Interviewer: What is the target?

Designer: It is a DUF6314 domain-containing protein from Rhodospirillales, possibly just one domain of it. The site lies mostly on beta strands, mixing hydrophobic and charged side chains, with a few loop residues alongside.

Interviewer: Here is the target sequence: MKELSKASAFPVYNLLSYLQGNWALTRKVSDLRLNIPGFLRGTIEITRQPEKGGRHVLAYREEGELQFGEYKEKVFRHYQFYFPVAHSALVLFSDGKIFHKLDLRTGFFKVEHLCKEDLYRGSFCVESSNAWLSEWKVSGPSKKLILENHCQRLK

And here is the starting design, a minibinder of 75 residues: NEALDNVEIDLSKITLEEMIELFEEVIEEEVGGKLSEEESKRKLREGRQLARQIHNLRPAIGKISLRRVFKALLK

Here is the predicted structure of the unmutated complex.
């Protein structure tokens, strides 16, 4: 797997316009405690929603099939992207709590999020006008995971 | 009930204990009284192991139809 690199990043100044649309998603899941690989193949739909507080909102809707061990199951993930300013987003969970910020003006962005005892360290890299990557390293008392996502724009 | 099998559960909003309780409900519904005591103990251990695995994969999984997964284990 190719590691994220700031040197190959593609700047994004209009983040809302870049994200909006449909994406093919692949996710590689590495469970470093149990050495059980997981693979997800699916789609992401990012659509405009009614404005909130006079600001733009996008809905992120992911669905796909995750294979881990002998199991292959449908999985789903939802976020909202709230744009308090034109060039960056606040990424929210379905219940409205803050997950992280996102700003891709340099084409690269790192974030951290503490969820109870688990630390999520994320990296985002824009490869082109039509592709972006993200990596999450999740560590806590009982888990150590690496998630590698590739998103390719669909027409 | 196939409608319940399609209910998507947000893994960020369910504890491991609650997942295990759900599995126990599913085993009673699907095979209650049909398994020997030894078979029931084995399935319960397997279901608890699966529940732990799914719970640890919460960062990779947002929502999943847990009842469908648990029923697949009992086939």
């Amino acid at each position: 797997m190719k590691e994220l690199s700031k040197a190959s990043a593609f700047p994004v100044y209009n983040l809302l316009s870049y994200l909006q649309g449909n994406w093919a998603l692949t996710r590689k899941v590495s469970d470093l405690r149990l050495n059980i690989p997981g693979f997800l193949r699916g789609t992401i739909e990012i659509t405009r929603q009614p404005e909130k507080g006079g600001r733009h909102v996008l809905a992120y809707r992911e669905e796909g099939e995750l294979q881990f061990g002998e199991y292959k199951e449908k999985v789903f993930r939802h976020y909202q992207f709230y744009f308090p300013v034109a060039h960056s987003a606040l990424v929210l969970f379905s219940d409205g709590k803050i997950f992280h910020k996102l700003d891709l003006r340099t084409g690269f962005f790192k974030v951290e999020h503490l969820c109870k005892e688990d630390l999520y360290r994320g990296s985002f890299c824009v490869e082109s006008s039509n592709a972006w990557l993200s990596e999450w390293k999740v560590s806590g008392p009982s888990k150590k995971l690496i998630l590698e996502n590739h998103c390719q724009r669909l027409k | 009930n196939e409608a319940l099998d399609n209910v998507e559960i947000d893994l960020s909003k369910i504890t491991l204990e609650e997942m295990i309780e759900l599995f126990e409900e599913v085993i009673e519904e699907e095979v209650g009284g049909k398994l020997s005591e030894e078979e029931s103990k084995r399935k319960l251990r397997e279901g608890r192991q699966l529940a732990r695995q799914i719970h640890n994969l919460r960062p990779a999984i947002g929502k999943i139809s847990l009842r469908r997964v648990f029923k697949a284990l009992l086939k």

What kind of evidence do we have?

Designer: All the structures and binding effects here are computed, and none is measured. Each variant is compared with its parent, the best design up to that point.

Interviewer: What happens with isoleucine in place of the binder's Leu50?

Designer: Leu50, in helix 3, rests against the target's Tyr71. Predicted affinity falls with the swap. Isoleucine makes no steady target contact, probably because branching closer to the backbone puts its bulk in the wrong place to meet the ring.

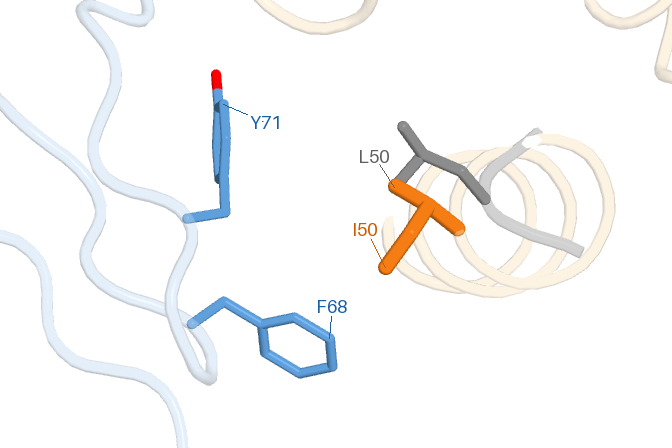
Isoleucine in place of Leu50 near the target's Phe68 and Tyr71, with the old side chain gray, the new one orange and target residues blue. Each close-up shows one of several predicted models, with close polar atoms joined by dashes; only those that persist from model to model count as bonds in the text.

Interviewer: And lysine in place of Leu57?

Designer: Leu57, also in helix 3, lies against the target's Phe68. The result is a large predicted loss, and the binder has no reliable placement. A likely reason is that a charged tip is costly to bury in this hydrophobic spot.

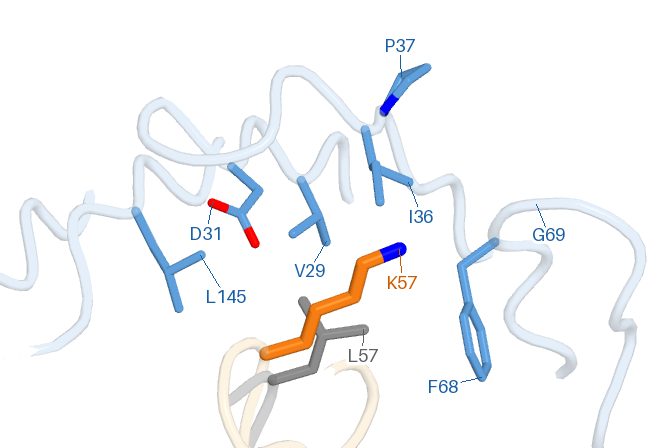
Lysine in place of Leu57, laid onto the parent's pose, near the target's Val29, Asp31, Ile36, Phe68 and Leu145.

Interviewer: What about glutamate in place of Arg58?

Designer: This helix 3 arginine hydrogen-bonds through its backbone to the target's Arg77, while its positive charge sits near the target's Lys143. Predicted affinity rises, and this variant becomes the parent. Glutamate keeps the backbone bond, forms a salt bridge with Arg77 and hydrogen-bonds to the target's Tyr120. The binder's Asn56 and Pro59 also gain contacts, with the target's Ser142 and Lys143 respectively. Trading repulsion for attraction probably explains the gain.

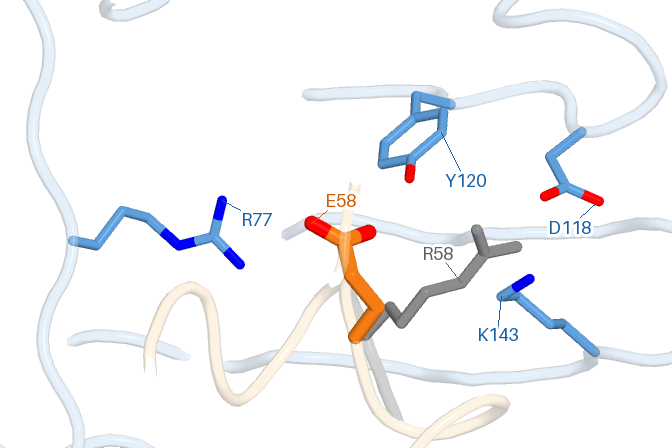
Glutamate in place of Arg58, with the target's Arg77, Asp118, Tyr120 and Lys143.

Interviewer: How does glutamate do in place of Lys63?

Designer: Lys63, in a loop, lies against the target's Phe76, pairs with it backbone to backbone, and hydrogen-bonds to the target's His78. The swap brings a predicted gain and is carried forward. Those contacts persist, so they don't explain it. Elsewhere, the binder's Arg68 gains a salt bridge with the target's Glu73, and its Ala72 meets the target's Tyr71, so helix 4 may settle more snugly.

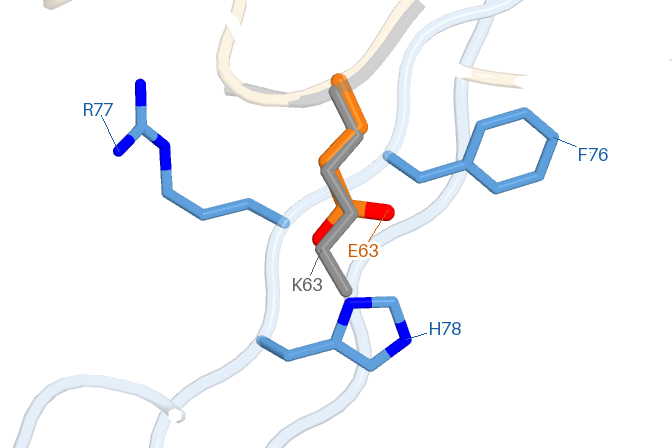
Glutamate in place of Lys63, beside the target's Phe76, Arg77 and His78.

Interviewer: Suppose lysine goes in place of Val69.

Designer: Val69, in helix 4, touches the target's Glu73. Here predicted affinity falls. Lysine does form a salt bridge with Glu73 and reaches the target's Tyr71, but the binder's Leu50 and Ile54 lose their contacts with the target's Tyr71 and Phe68, and its Glu58 nears the like-charged target Asp118. The new charge pair seems to come at the cost of the wider fit.

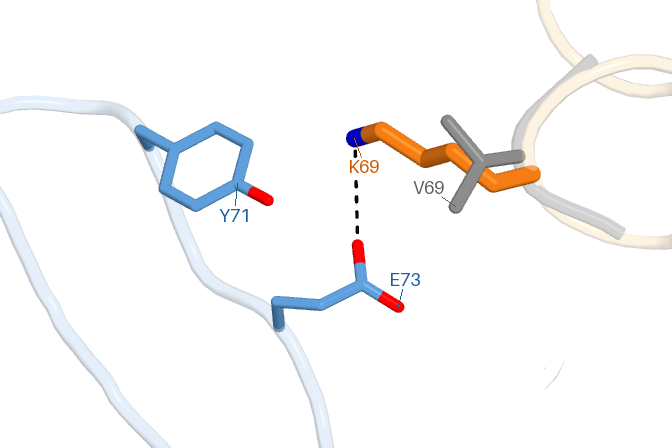
Lysine in place of Val69 near the target's Tyr71 and Glu73, with the old binder laid onto the new pose.

Interviewer: What about phenylalanine in place of Glu8, tyrosine in place of Ile27 and valine in place of Ile54, together?

Designer: Glu8, in a loop, touches the target's Phe76. Ile27, in helix 2, has no steady target contact, and Ile54, in helix 3, meets the target's Phe68. Predicted affinity rises, and all three swaps enter the parent. Phe8 lies against the target's Lys74 as well as Phe76, Tyr27 makes no lasting contact, and Val54 still meets Phe68. The binder's Gln53 also reaches the target's Leu34. Better hydrophobic cover of Phe76 is plausible, but no swap can be credited alone.

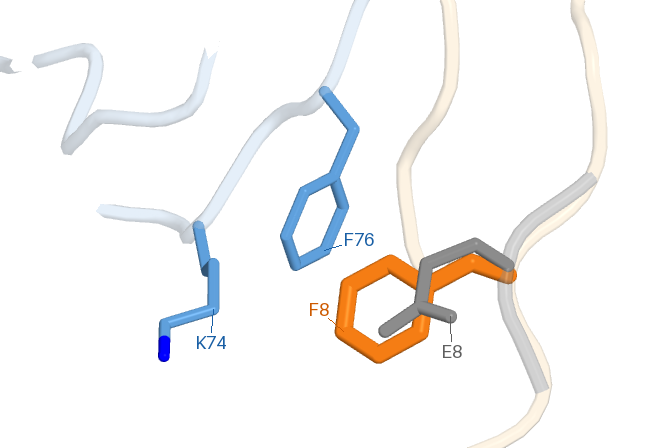
Phenylalanine in place of Glu8, with the target's Lys74 and Phe76.

Interviewer: Take leucine in place of Phe8, tryptophan in place of Leu57 and serine in place of Ala72.

Designer: In the parent these touch the target's Lys74 and Phe76, its Phe68, and its Tyr71, respectively. Predicted affinity is about the same, so the parent stays. Leu8 keeps only Phe76, and Ser72 keeps Tyr71. Trp57 spreads over a target patch including Val29, Ile36, Leu66, Phe68 and Leu145, and hydrogen-bonds to the target's Asp31. There appears to be room for a large ring, though the other swaps could mask its effect.

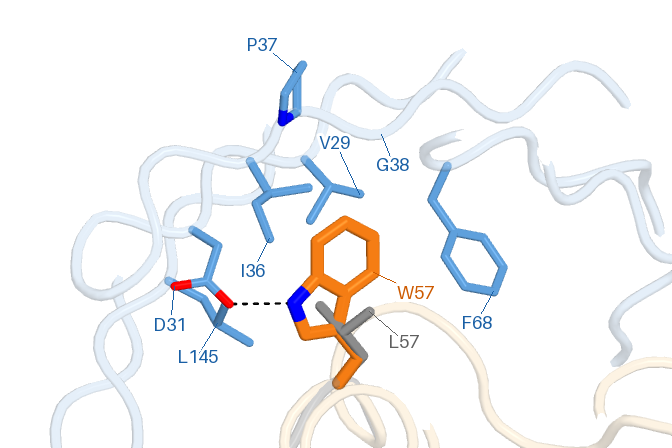
Tryptophan in place of Leu57, among the target's Val29, Asp31, Ile36, Phe68 and Leu145.

Interviewer: And tyrosine in place of Phe8?

Designer: Phe8 sits against the target's Lys74 and Phe76, and the swap leaves predicted affinity essentially level. Tyrosine touches the same residues, so its hydroxyl seems to add little. Phenylalanine stays.

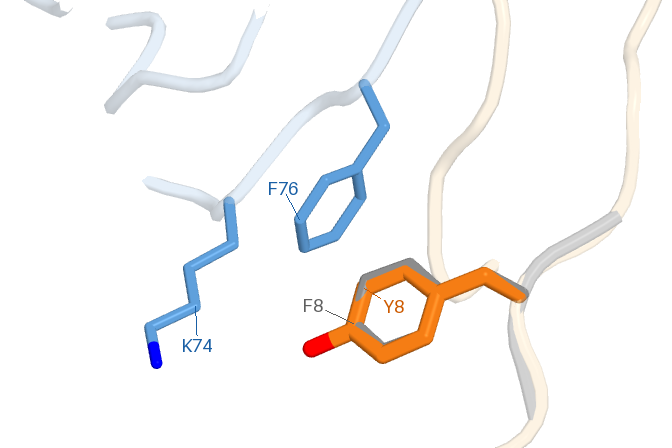
Tyrosine in place of Phe8, next to the target's Lys74 and Phe76.

Interviewer: What comes of aspartate in place of Leu50, arginine in place of Glu63 and leucine in place of Arg68?

Designer: Leu50 touches the target's Tyr71, Glu63 its Phe76 and His78, and Arg68 forms the salt bridge with its Glu73. Predicted affinity falls sharply, and no dependable pose emerges. The swaps put charge at a hydrophobic contact, make position 63 positive again and rule out that salt bridge. Any of these could contribute.

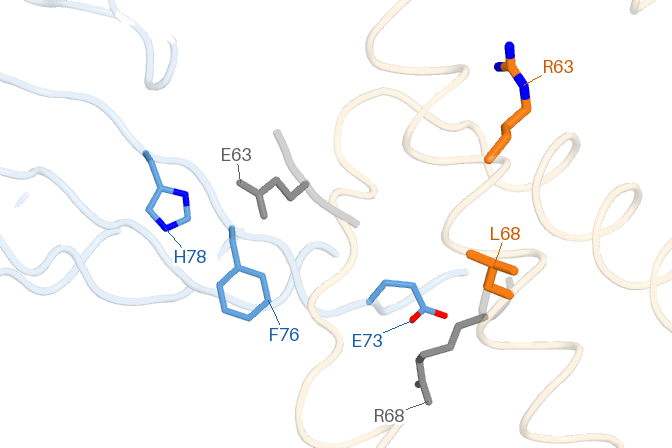
Arginine in place of Glu63 and leucine in place of Arg68, laid onto the parent's pose, with the target's Glu73, Phe76 and His78.

Interviewer: How about methionine in place of Phe8?

Designer: That replaces the ring lying on the target's Lys74 and Phe76. There is no real predicted change, and the parent stands. Methionine keeps only Phe76, which suggests that neither an aromatic ring nor the Lys74 contact is essential.

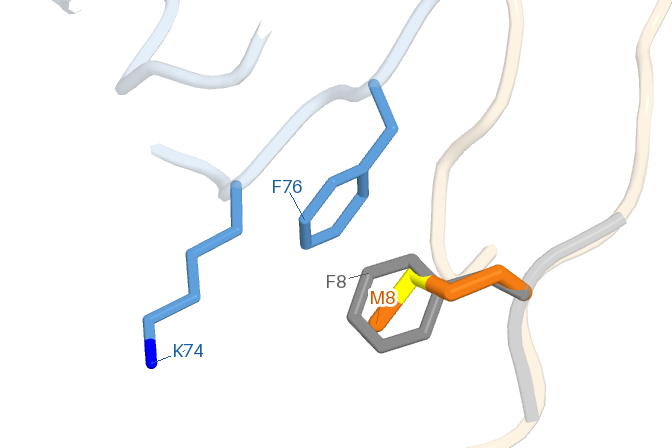
Methionine in place of Phe8, near the target's Lys74 and Phe76.

Interviewer: What does arginine do in place of Pro59?

Designer: Pro59, in helix 3, nestles against the target's Tyr120, Val138 and Leu145, and its backbone hydrogen-bonds to the target's Arg77. The swap gives a predicted loss. Arginine keeps that bond, reaches the target's Phe99 and Leu147 and hydrogen-bonds to its Tyr79. But it leaves Leu145 and brings positive charge close to Arg77. Proline's compact, rigid shape may simply fit better.

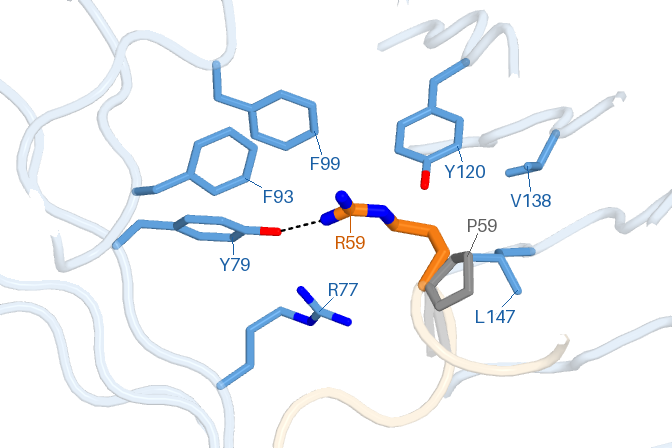
Arginine in place of Pro59, among the target's Arg77, Tyr79, Phe99, Tyr120, Val138 and Leu147.

Interviewer: Consider histidine in place of Asp10, aspartate in place of Asn56 and leucine in place of Ile61.

Designer: Asp10, in a loop, only grazes the target's Ser94. In helix 3, Asn56 hydrogen-bonds to the target's Ser142 and touches its Lys143, while Ile61 rests on its Leu66 and Val75. The predicted loss is large, with the binder's position left uncertain. Aspartate lacks asparagine's side-chain hydrogen-bond donor, and leucine reshapes a hydrophobic contact, but the effects can't be separated.

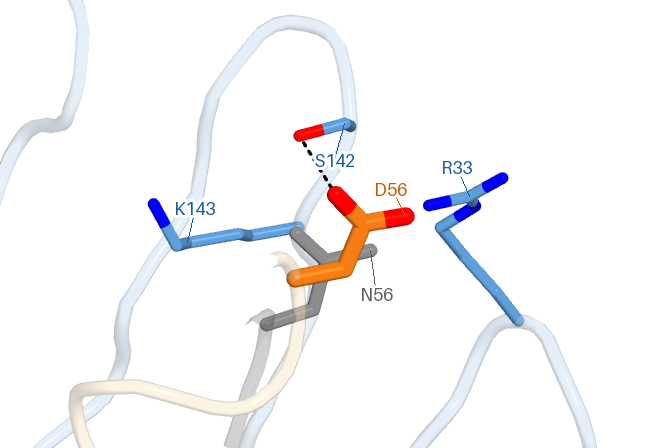
Aspartate in place of Asn56, with the target's Arg33, Ser142 and Lys143.

Interviewer: What of tyrosine in place of Leu50, asparagine in place of Val54 and isoleucine in place of Ala60?

Designer: Leu50 and Val54 meet the target's Tyr71 and Phe68. Ala60 touches the target's Val29 and hydrogen-bonds through its backbone to the target's Arg27. Predicted affinity falls a long way, and there is no trustworthy pose to inspect. Crowding at 50 or 60 and added polarity at 54 are all possible causes.

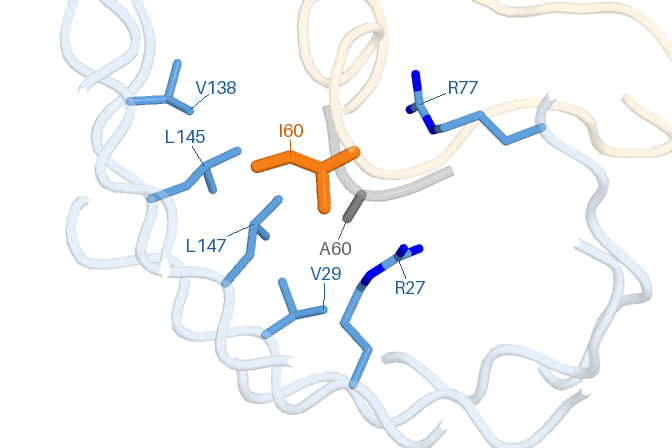
Isoleucine in place of Ala60, laid onto the parent's pose, near the target's Arg27, Val29, Arg77 and Leu147.

Interviewer: And threonine in place of Pro59, with isoleucine in place of both Glu63 and Arg68?

Designer: Pro59 sits by the target's Tyr120, Val138 and Leu145, Glu63 bonds to its Phe76 and His78, and Arg68 pairs with its Glu73. This variant shows a large predicted loss and can't be placed with confidence. Losing proline's shape along with both charged side chains may be too much, though their shares are unknown.

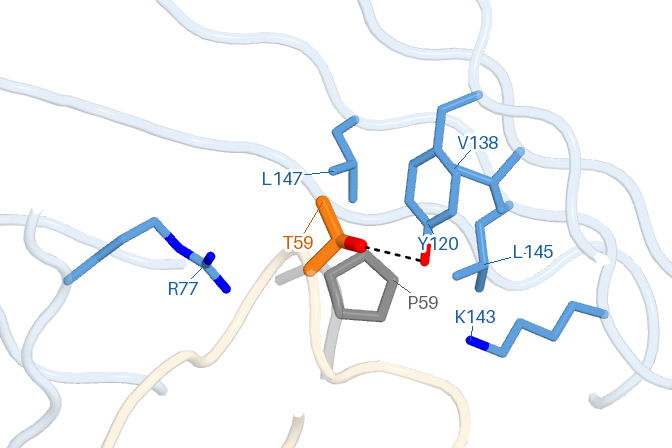
Threonine in place of Pro59, with the target's Arg77, Tyr120, Val138 and Leu145.

Interviewer: How does tyrosine fare in place of Pro59?

Designer: It replaces the small ring against the target's Tyr120, Val138 and Leu145, and predicted affinity falls. Tyrosine reaches the target's Phe99, Trp136 and Leu147 and hydrogen-bonds to its Tyr79 and Trp136. However, it leaves Val138 and Leu145, and the binder's Glu58 loses its salt bridge with the target's Arg77. As with arginine, extra reach apparently doesn't make up for proline's fit.

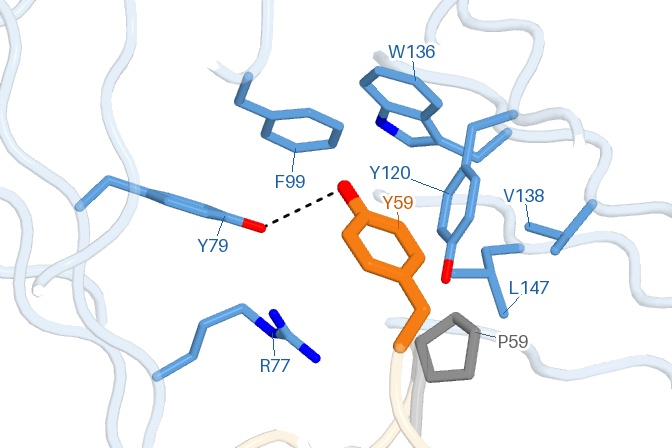
Tyrosine in place of Pro59, among the target's Arg77, Tyr79, Phe99, Tyr120, Trp136 and Leu147.

Interviewer: What about phenylalanine in place of Leu73?

Designer: The binder's Leu73, in helix 4, only brushes the target's Tyr71. Predicted affinity holds roughly steady, so leucine stays. The ring makes fuller contact with Tyr71, but the binder's Lys13 loses its salt bridge with the target's Asp95, and the two may offset each other.

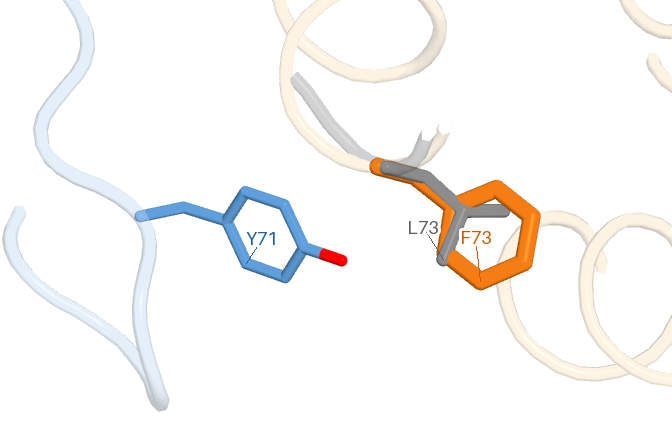
Phenylalanine in place of Leu73, beside the target's Tyr71.

Interviewer: Suppose we have aspartate in place of Phe8, arginine in place of Asn56 and glutamine in place of Glu63.

Designer: Phe8 touches the target's Lys74 and Phe76, Asn56 bonds to its Ser142, and Glu63 to its Phe76 and His78. Together the swaps give a predicted loss. Arg56 gains a salt bridge with the target's Asp31 but drops the Ser142 hydrogen bonds. Asp8 loses Lys74, Gln63 loses His78, and the salt bridge from the binder's Glu58 to the target's Arg77 goes too. The combined losses probably outweigh the new pairing.

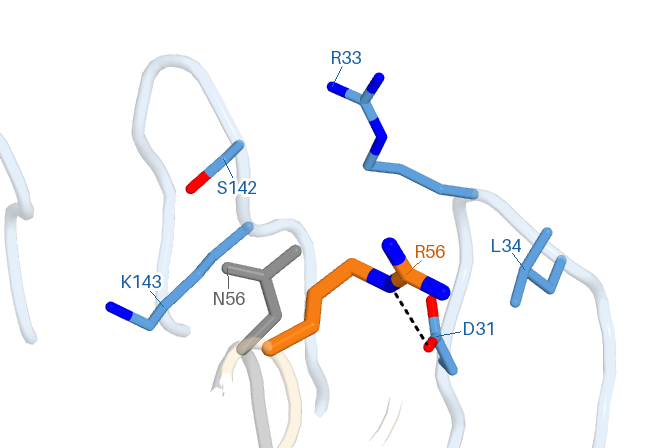
Arginine in place of Asn56, with the target's Asp31, Leu34, Ser142 and Lys143.

Interviewer: What happens with glutamine in place of Ala60, and phenylalanine in place of both Ile61 and Val69?

Designer: Ala60 contacts the target's Arg27 and Val29, Ile61 its Leu66 and Val75, and Val69 its Glu73. Predicted affinity falls steeply, leaving no well-defined binding mode. Every swap adds bulk, so crowding is a reasonable guess, though it can't be pinned on one position.

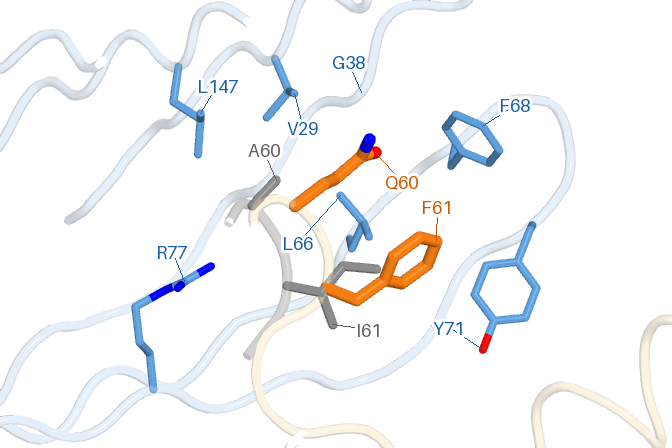
Glutamine in place of Ala60 and phenylalanine in place of Ile61, near the target's Val29, Leu66, Phe68, Tyr71 and Arg77.

Interviewer: And phenylalanine in place of Ile64?

Designer: Ile64, in a loop, lies against the target's Glu73 and Val75. The outcome is a predicted loss. Phenylalanine keeps both contacts and adds the target's Phe68, but the binder's Glu58 loses its salt bridge with the target's Arg77, and its Asn56 sits less closely against the target's Ser142. The larger ring may nudge helix 3 out of position.

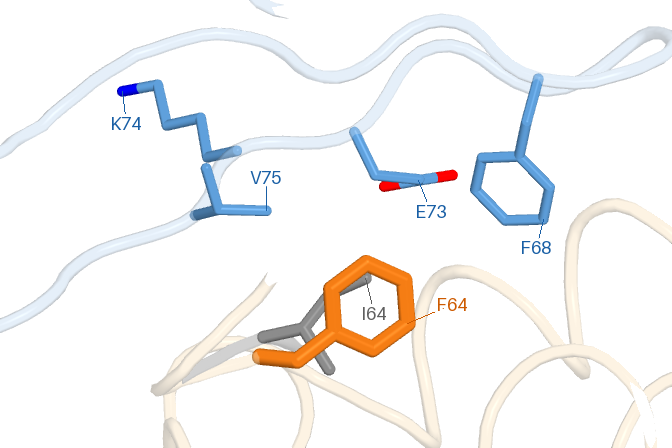
Phenylalanine in place of Ile64, with the target's Phe68, Glu73, Lys74 and Val75.

Interviewer: Which design comes out best overall?

Designer: It is the one carrying Phe8, Tyr27, Val54, Glu58 and Glu63. It shows a large predicted gain over the start, and its interface is modelled with confidence.

Its sequence is: NEALDNVFIDLSKITLEEMIELFEEVYEEEVGGKLSEEESKRKLREGRQLARQVHNLEPAIGEISLRRVFKALLK

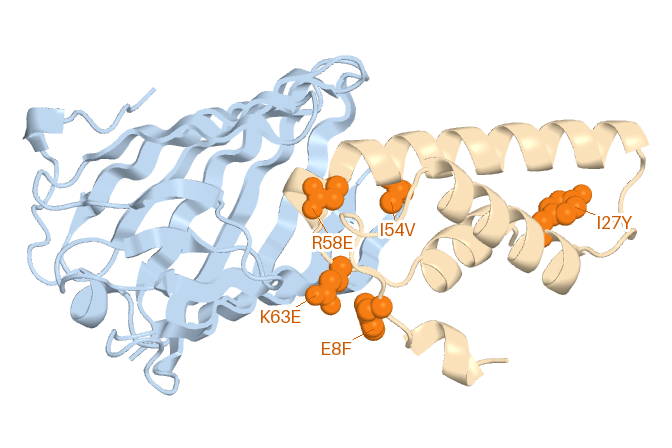
The whole final complex, with the target pale blue, the binder pale orange and the side chains that differ from the start as orange spheres.

Interviewer: So what does this target want from a binder?

Designer: The predictions favor an interface carried by helix 3 and the loop after it. That means leucine at 50 against the target's Tyr71, hydrophobic side chains at 54 and 57 against its Phe68, and proline at 59 against its Tyr120, Val138 and Leu145. Isoleucine suits 64. Keeping Asn56, Ala60 and Ile61 looks prudent, although the evidence there comes only from combined swaps.

They also favor glutamate at 58, pairing with the target's Arg77, and glutamate over lysine at 63, beside its Phe76 and His78. Arg68 supplies a partner for the target's Glu73. Position 8 is more forgiving, with phenylalanine, tyrosine and methionine about equal.

They argue against positive charge at 57, 58 or 69, and against bulky replacements at 59 or 64. On this target, a new contact tends to bring no predicted gain when it displaces existing ones, particularly the salt bridge between the binder's Glu58 and the target's Arg77.